The target is an antibiotic biosynthesis monooxygenase from Alphaproteobacteria.

Target sequence, whose residues carry no prefix: MSGFVIIVDFRLKEGALAAFRPMIDANATASVRDEPGCRRFDVVEPEEEPGRILIYEIYDDAAAFEYHCRTPHFLNFDAQSAPLLNEKKIIRAALVCEGSS

Starting antibody Fv, with heavy (H:) and light (L:) chains each numbered sequentially: VH: EVQLQESGPSLVKPSQTLSLTCSVTGDLISSGKASWIRKFPGNKLEYMGYIKGRNRIYYHPSLKSRISITRDTSKNQYYLQLNSVTTEDTATYYCARNTGAYWGQGTSVTVSS VL: DIVLTQSPATLSVTPGDSVSLSCRASQSADFALHWYQQKSHESPRLLIKYADARESGIPSRFSGSGSGTDFTLSINSVETEDFGMYFCQQLGGAPYTFGGGTKLEIK

Co-folded model of the target and the binder:
């Protein structure tokens, strides 16, 4: 039952954060609520780095992530957010240890 | 290897509460989806609900008023409680994980006077 | 509710035949459609997830296709261990629903 991890590093255009946050927050909420294979989708603001947003996502496997990329909520987010970005980097990884109780 | 095992009563009287336990071994249930599914006589399957992640819960609408799915991560167990059962709740009950990648063996429950 | 209709209800074949099992949804399930096999006295076994992704350990003779409302499970050259029940399940819209099943039996 190891997870499939996606880490996304968004670098936003100047002044775009206020428009971007509602979009990514809605995508995060819909992903966890509506996708059978999305385990976690956290939106993270690094300290002292304005205009940078990190996403920590866990899926059941790579197929669950591929399904995520075909959902209406992702496609809408991807299309609407694209003009707000300077850069988007994606890391695909295996969940090897989940620190929990 | 991951294993799931259902446990609980095989006979429950009408109007009582059905309580089942799913015990998981070989991995932790911390973040994955934990589901209950039942199979009625006649091979009809019904997805009853799940608990996942930070206690996000889904229940089938027809069951929402009388179902509860909970978990205890320290025991690596999760639970089904179905209140006010009728004979129409007679079924084989399965616990399942990762949208059906792992299933328990199933436990047969009869609701009868 | 998205209703899944599986056809045929029973499919009688000789080992070595290639077969296709149909699952039709009353409204779009996009790609969120899983296929299971269940033999007598066994738990369901996941074969195909998200319409076309084969689960680890499933023989390559099993394949899935389709999207939206029409989905197919194909078995190339049926083997004797393949006889049993086959179910589709949609997870595209709550409540998540299953088809009524197709029984694959020896001719």
């Amino acid at each position: 039952m190891s997870g499939f991890v996606i880490i996304v590093d968004f670098r936003l255009k100047e002044g775009a954060l206020a428009a971007f946050r509602p979009m990514i927050d809605a995508n995060a909420t819909a992903s966890v609520r509506d996708e059978p294979g999305c385990r976690r989708f956290d939106v993270v603001e690094p300290e002292e780095e304005p205009g940078r947003i990190l996403i920590y996502e866990i899926y059941d496997d790579a197929a669950a992530f591929e399904y995520h990329c075909r959902t209406p909520h992702f496609l809408n987010f991807d299309a609407q957010s694209a003009p707000l970005l300077n850069e988007k980097k994606i890391i695909r990884a295996a969940l090897v240890c989940e620190g929990s109780s | 290897e991951v294993q799931l095992q259902e446990s609980g009563p095989s006979l429950v009287k009408p109007s009582q509460t059905l309580s089942l336990t799913c015990s998981v071994t070989g991995d932790l249930i911390s973040s994955g989806k934990a589901s209950w599914i039942r199979k009625f006589p006649g091979n009809k399957l019904e997805y009853m609900g799940y608990i996942k992640g930070r206690n996000r819960i889904y229940y089938h609408p027809s069951l929402k008023s009388r179902i509860s799915i909970t978990r205890d991560t320290s025991k690596n167990q999760y639970y089904l409680q179905l209140n006010s059962v009728t004979t129409e709740d007679t079924a084989t009950y399965y616990c399942a994980r990762n949208t059906g990648a792992y299933w328990g063996q199933g436990t047969s429950v009869t609701v009868s006077s | 509710d998205i209703v899944l209709t599986q056809s045929p209800a029973t499919l009688s074949v000789t080992p070595g035949d290639s077969v296709s099992l149909s699952c039709r949804a009353s409204q779009s399930a996009d790609f969120a459609l899983h296929w299971y096999q269940q033999k007598s006295h066994e738990s369901p076994r996941l074969l195909i997830k998200y319409a076309d992704a084969r689960e680890s350990g499933i023989p390559s003779r099993f394949s899935g296709s389709g999207s939206g409302t029409d989905f197919t499970l194909s078995i190339n050259s049926v083997e004797t261990e393949d006889f049993g029940m086959y179910f589709c399940q949609q997870l595209g819209g709550a409540p998540y629903t299953f088809g009524g099943g197709t029984k694959l039996e020896i001719k």

Every structure here is predicted, and every binding outcome is computed from the modelled interface rather than measured.

## Step 1: H:N98R

In CDR-H3, H:N98 hydrogen-bonds to the target's R39 and rests against D60. Mutating it to arginine is predicted to strengthen binding, and this design becomes the running best.

H:R98 still lies against D60 and now hydrogen-bonds to the backbone of M1 and S2. Elsewhere, the L:Y50 backbone gains a hydrogen bond to R70, while H:K52 loses its packing against V32 and its bonds to E35 and C38. Reaching the target's N-terminus may help offset both those losses and the arginine's nearness to positively charged R39.

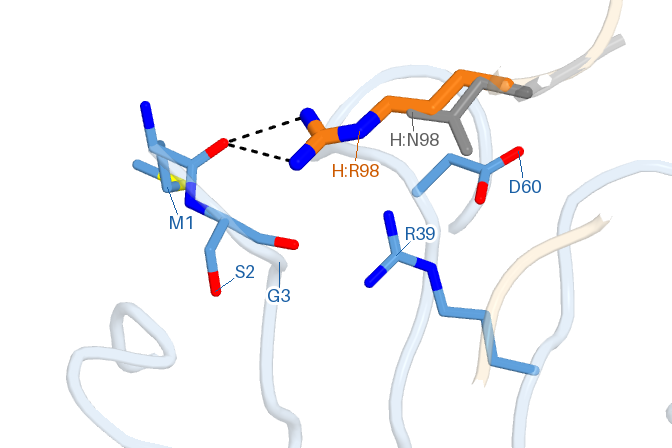
H:N98R with M1, S2, G3, R39 and D60, showing the old side chain in gray, the new in orange and target residues in blue. Here and below, any dashes link polar atoms that lie close in one sampled model; the text follows the consensus of the predictions, so the two can differ.

## Step 2: H:L28S and L:D30G

Both positions are peripheral: H:L28 grazes E98, and L:D30 grazes P72. Computed binding goes up, and both mutations are carried forward.

Neither smaller residue makes a lasting contact with the target, so the contacts do not explain the gain.

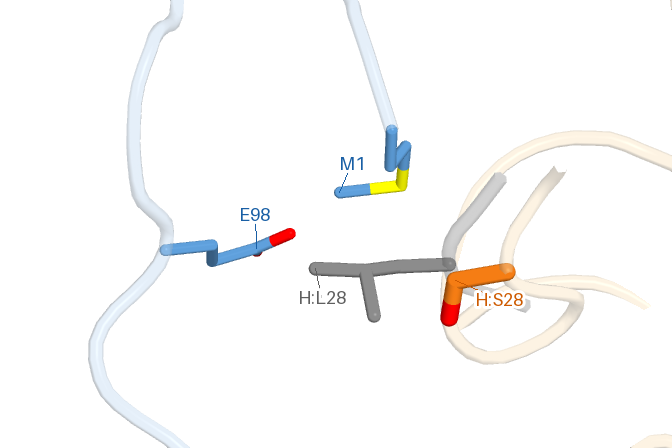
H:L28S with target residues M1 and E98.

## Step 3: H:S28T, H:S30Y and H:S31Y

Among these CDR-H1 serines, H:S28 has no regular partner, H:S30 brushes E98, and H:S31 brushes R39 and E98. Predicted affinity falls sharply, so the running best stands.

H:Y31 packs against R39 and E98, whereas H:T28 and H:Y30 find nothing to hold. The loop may accommodate bulky rings poorly, although no single mutation can be blamed.

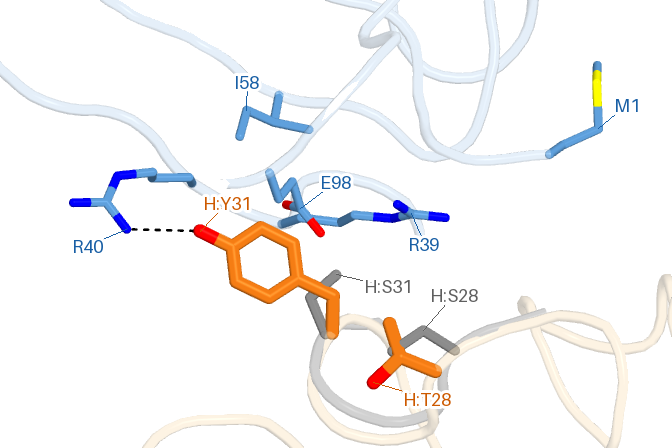
H:S31Y and H:S28T with M1, R39, R40, I58 and E98.

## Step 4: H:S28N, H:R56Y and L:Y50S

H:S28 makes no stable contact and H:R56 only skims V32. In CDR-L2, L:Y50 lies against the helix residues A63, A64 and Y67, with its backbone hydrogen-bonded to R70. The combination is predicted to be severely damaging and is dropped.

The antibody can no longer be placed reliably on the target. Losing the aromatic ring that covers the helix is a plausible cause, though the heavy-chain mutations may contribute.

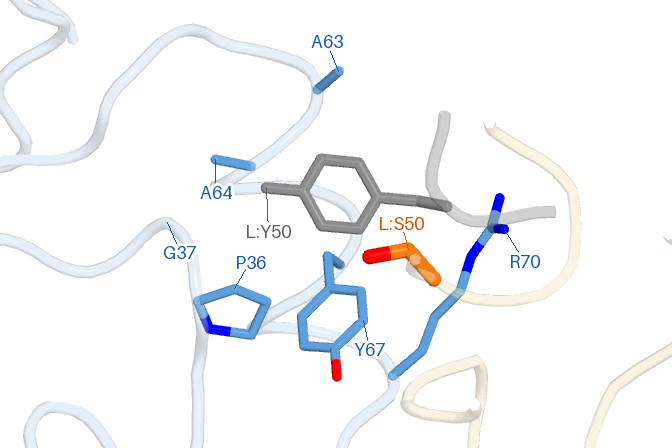
L:Y50S with P36, G37, A63, A64, Y67 and R70.

## Step 5: L:G92D

L:G92, in CDR-L3, has no persistent contact with the target. Aspartate is predicted to be tolerated, with no clear gain, and the running best keeps glycine.

L:D92 just reaches Y67, probably too lightly for its added size or charge to matter.

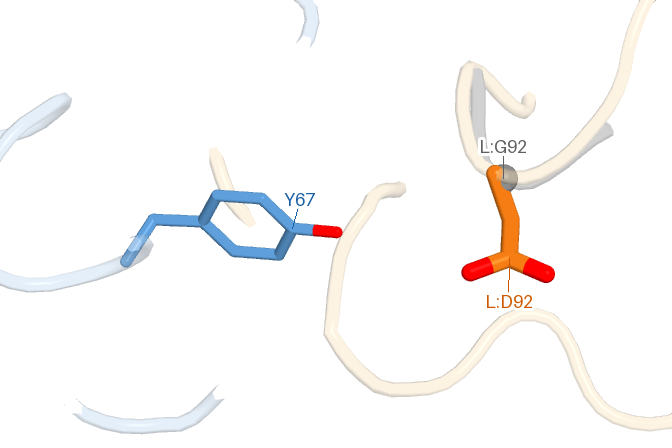
L:G92D with target residue Y67.

## Step 6: H:D27L and L:K49R

H:D27 in CDR-H1 lightly touches M1, while the framework residue L:K49 forms a salt bridge with D61 and leans on A63. The predicted effect is strongly negative, and neither mutation is kept.

The modelled complex is too uncertain to show new contacts. Arginine preserves the charge, but its broader tip may fit poorly beside A63; replacing a charged loop residue with leucine could also be responsible.

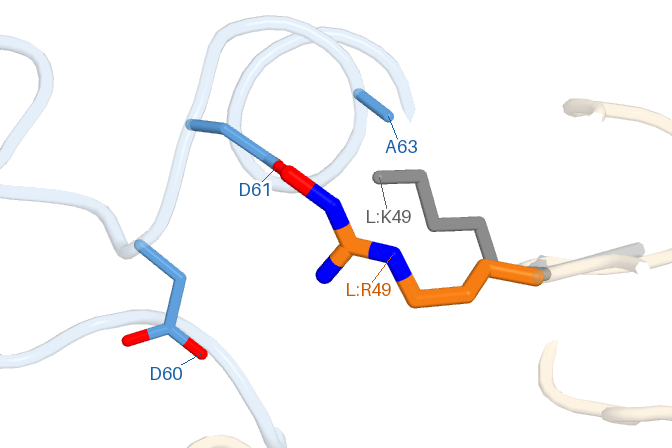
L:K49R with D60, D61 and A63.

## Step 7: H:R98N, L:K49R and L:A53T

H:R98, here returned to asparagine, sits near the like charge of R39. L:K49 pairs with D61 and contacts A63, which L:A53 also grazes. Computed binding goes down steeply, leaving the running best unchanged.

H:N98 regains its hydrogen bond to R39 and touches M1 and D60. The light-chain replacements keep their predecessors' contacts, H:D27 and H:R97 gain contacts at the N-terminus, and L:E55 no longer sits close to the like charge of D61. These seemingly helpful changes do not account for the result. L:K49R is shared with step 6, which makes it suspect, but it is not tested alone.

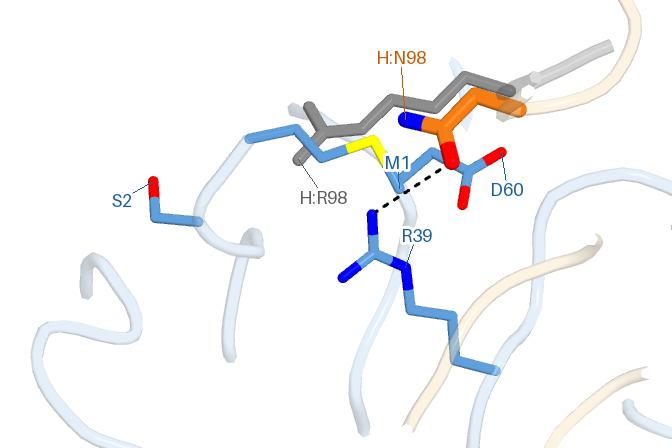
H:R98N with M1, S2, R39 and D60.

## Step 8: L:F31Q and L:D52Q

L:F31 in CDR-L1 packs against Y67 and R70, and L:D52 in CDR-L2 forms a salt bridge with R70. Together the glutamines are predicted to weaken binding, and they are set aside.

L:Q31 keeps the packing and adds a hydrogen bond to R70, but L:Q52 scarcely reaches that arginine, and the L:Y50 backbone loses its bond to it. A neutral hydrogen bond is probably poor compensation for an aromatic surface and a charge pair.

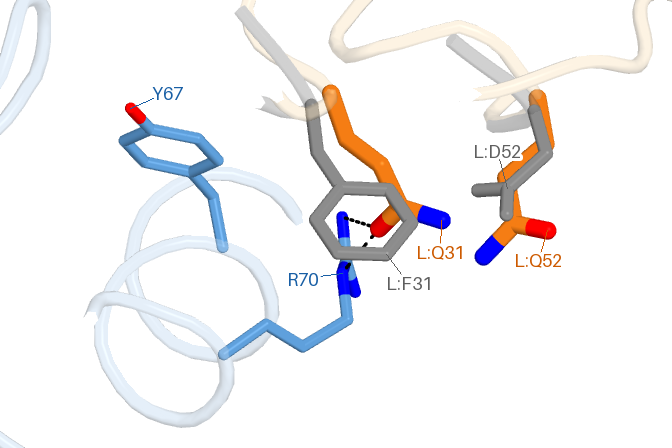
L:F31Q and L:D52Q with Y67 and R70.

## Step 9: H:D27R, H:T99I and L:Y50T

H:D27 brushes M1, H:T99 in CDR-H3 rests on P36, and L:Y50 covers A63, A64 and Y67 while bonding to R70 through its backbone. Predicted affinity falls a long way, and the running best is retained.

No dependable binding arrangement emerges. As in step 4, a small polar residue replaces the tyrosine, suggesting a common cause that the accompanying mutations leave unproven.

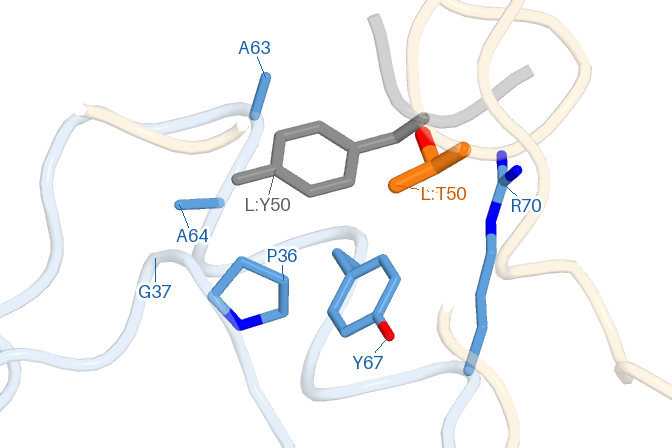
L:Y50T with P36, G37, A63, A64, Y67 and R70.

## Step 10: L:Y50V

Here only L:Y50 changes, at its site against A63, A64, Y67 and R70. Valine is predicted to be highly damaging, so tyrosine stays.

Again the antibody has no well-defined position on the target, and this time one mutation is sufficient. Hydrophobic character alone appears inadequate: a short, branched side chain probably cannot span the helix surface as the flat ring does. That reading also fits serine and threonine.

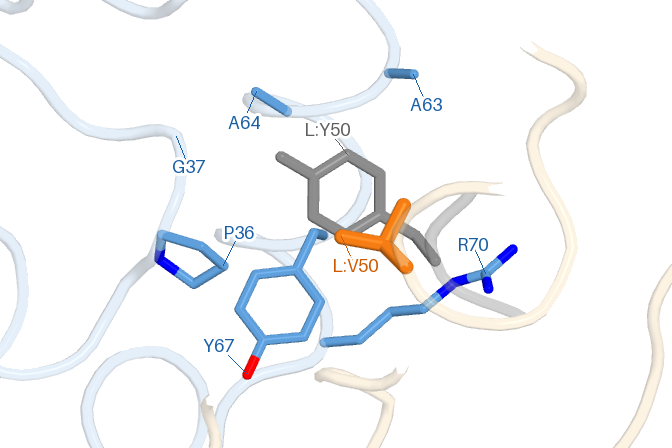
L:Y50V with P36, G37, A63, A64, Y67 and R70.

## Step 11: H:G32S, H:A34S and L:F31Y

In CDR-H1, H:G32 only grazes R39 and H:A34 has no regular target contact; L:F31 lies against Y67 and R70. Predicted affinity rises, and all three mutations enter the running best.

H:S32 packs against R39, and its neighbor H:S31 gains a hydrogen bond to the same arginine. L:Y31 preserves the aromatic contacts, while H:S34 does not engage the target. A closer fit around R39 may explain the gain, but the credit belongs to the set as a whole.

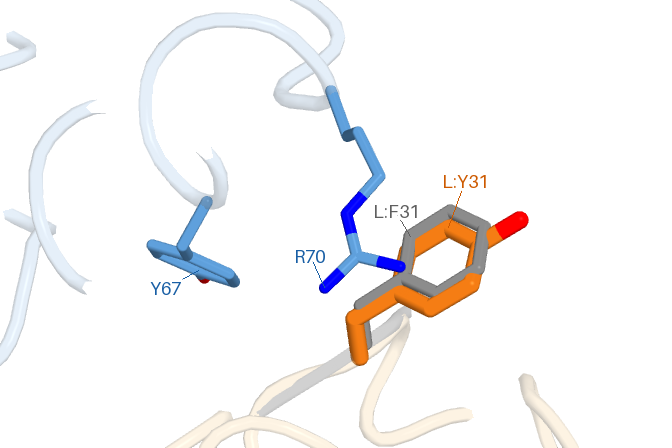
L:F31Y with Y67 and R70.

## Step 12: H:S32N

The newly introduced H:S32 sits against R39. With asparagine in its place, computed binding goes down, so serine is retained.

H:N32 makes only glancing contact with R39 and D60. Hydrogen bonds disappear between H:S31 and R39, H:K33 and the P36 backbone, and H:R98 and the S2 backbone. The larger side chain seems to unsettle the fit of the residues around it.

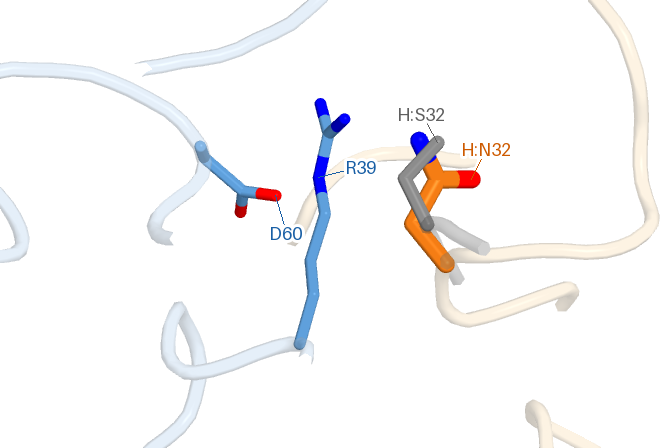
H:S32N with R39 and D60.

## Step 13: H:N55D

H:N55 lies in CDR-H2 without a consistent target partner. The predicted effect of aspartate is neutral, and the mutation is not carried forward.

H:D55 is likewise unengaged, which is probably why the added negative charge makes little difference.

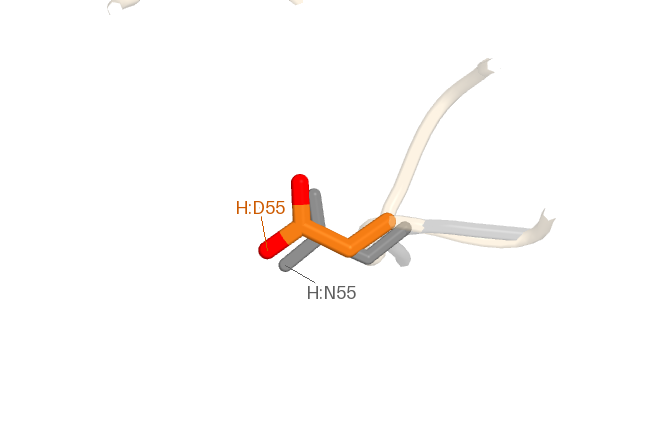
H:N55D, with no target residue near enough to be drawn.

## Step 14: H:S31F and H:S32D

H:S31 hydrogen-bonds to R39 and E98, and H:S32 packs against R39. This pair of mutations is predicted to weaken binding greatly, and both serines remain.

H:F31 touches E98, but its ring cannot replace the hydroxyl's hydrogen bonds, and H:R98 loses its bond to S2. H:D32 forms a salt bridge with R39 yet also approaches negatively charged D60. Repulsion and lost hydrogen bonds may together outweigh the new charge pair.

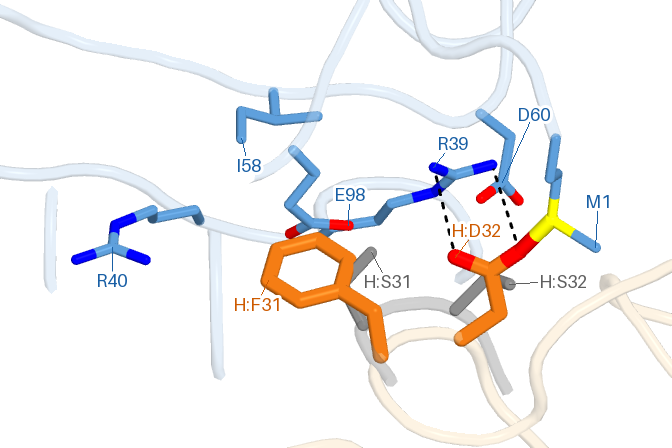
H:S31F and H:S32D with M1, R39, R40, I58, D60 and E98.

## Step 15: H:S30L, H:S31G and L:D52F

H:S30 skims E98, H:S31 bonds to R39 and E98, and L:D52 pairs with R70. The predicted effect is markedly negative, so the set is discarded.

H:L30 just touches S100, and H:G31 retains only a faint contact with R39. L:F52 lies against E66 and R70 without the salt bridge. H:T99 gains a hydrogen bond to the P36 backbone, but L:K49 loses contact with A63 and L:Y50 its bond to R70. Weaker polar anchoring at R39 and R70 is a likely explanation.

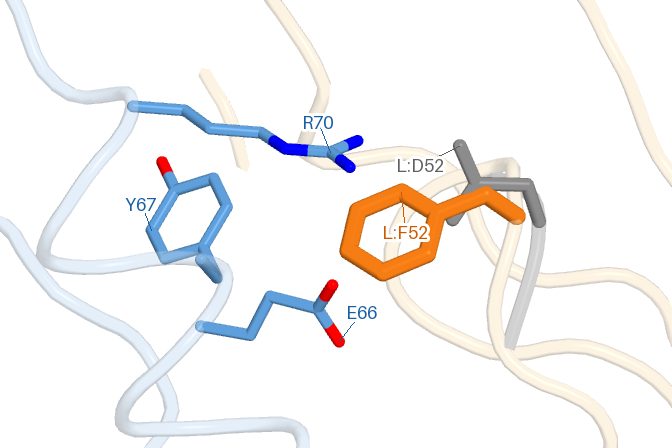
L:D52F with E66, Y67 and R70.

## Step 16: H:T99A and L:G92D

In the running best, H:T99 only brushes P36 and D60, and L:G92 has no lasting contact. Computed binding is essentially unchanged, and neither mutation is adopted.

H:A99 grazes P36 and L:D92 grazes Y67. The hydrogen bonds from H:S31 to R39 and from H:K33 to P36 vanish at no evident cost, so their loss alone probably does not explain step 12.

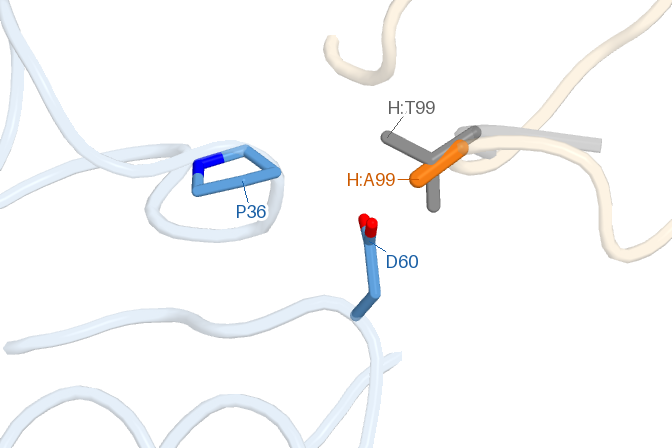
H:T99A with P36 and D60.

## Step 17: H:I29V, H:S32A and H:R56I

H:I29 has no stable target contact, H:S32 rests against R39, and H:R56 skims V32. The combination is predicted to be damaging and is not kept.

H:V29 remains unengaged, and H:A32 only lightly touches R39 and D60. H:I56 and H:K52 now pack against V32, and H:K52 bonds to the E35 backbone. However, H:S31 bonds to R39 through its backbone instead of its side chain, H:R98 loses its bond to M1, and L:K49 leaves A63. A looser fit at R39 may be the cause, although H:S32A is not isolated.

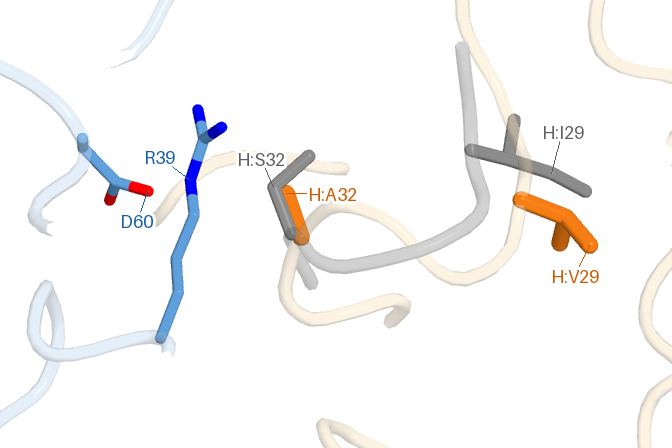
H:S32A and H:I29V with R39 and D60.

## What the predictions favor

The best design overall comes from step 11 and carries H:L28S, H:G32S, H:A34S, H:N98R, L:D30G and L:F31Y. Its predicted binding is far stronger than that of the starting antibody, and its interface is modelled with confidence.

Final sequence: VH: EVQLQESGPSLVKPSQTLSLTCSVTGDSISSSKSSWIRKFPGNKLEYMGYIKGRNRIYYHPSLKSRISITRDTSKNQYYLQLNSVTTEDTATYYCARRTGAYWGQGTSVTVSS VL: DIVLTQSPATLSVTPGDSVSLSCRASQSAGYALHWYQQKSHESPRLLIKYADARESGIPSRFSGSGSGTDFTLSINSVETEDFGMYFCQQLGGAPYTFGGGTKLEIK

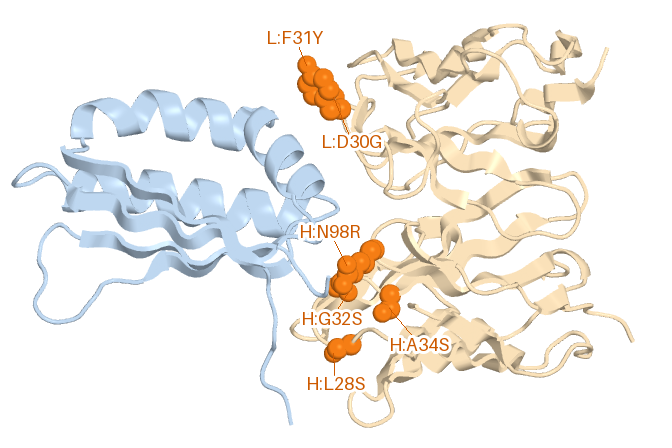
The final complex, with the target pale blue, the binder pale orange and side chains that differ from the start as orange spheres.

Along the target helix from A63 to R70, the predictions favor aromatic rings flanked by complementary charges. The clearest requirement is L:Y50, which also contacts P36 in the final model. L:Y31, like the phenylalanine before it, covers Y67 and R70, while L:K49 pairs with D61 and L:D52 with R70.

Around R39, they favor small hydroxyl side chains, with H:S31 bonding to R39 and E98 and H:S32 fitting closely alongside. The long side chain of H:R98 reaches the backbone of M1 and S2, and H:N98R is the only mutation predicted to be advantageous when tested alone. H:K33, H:K52 and L:L91 add contacts at V32 and P36, whereas H:N55, H:T99 and L:G92 tolerate aspartate, alanine and aspartate, respectively.

The predictions argue most directly against shrinking L:Y50 or putting asparagine at H:S32. On evidence from combined mutations only, they also disfavor aromatic residues or glycine at H:S31, aspartate or alanine at H:S32, arginine at L:K49, and removal of the charge at L:D52.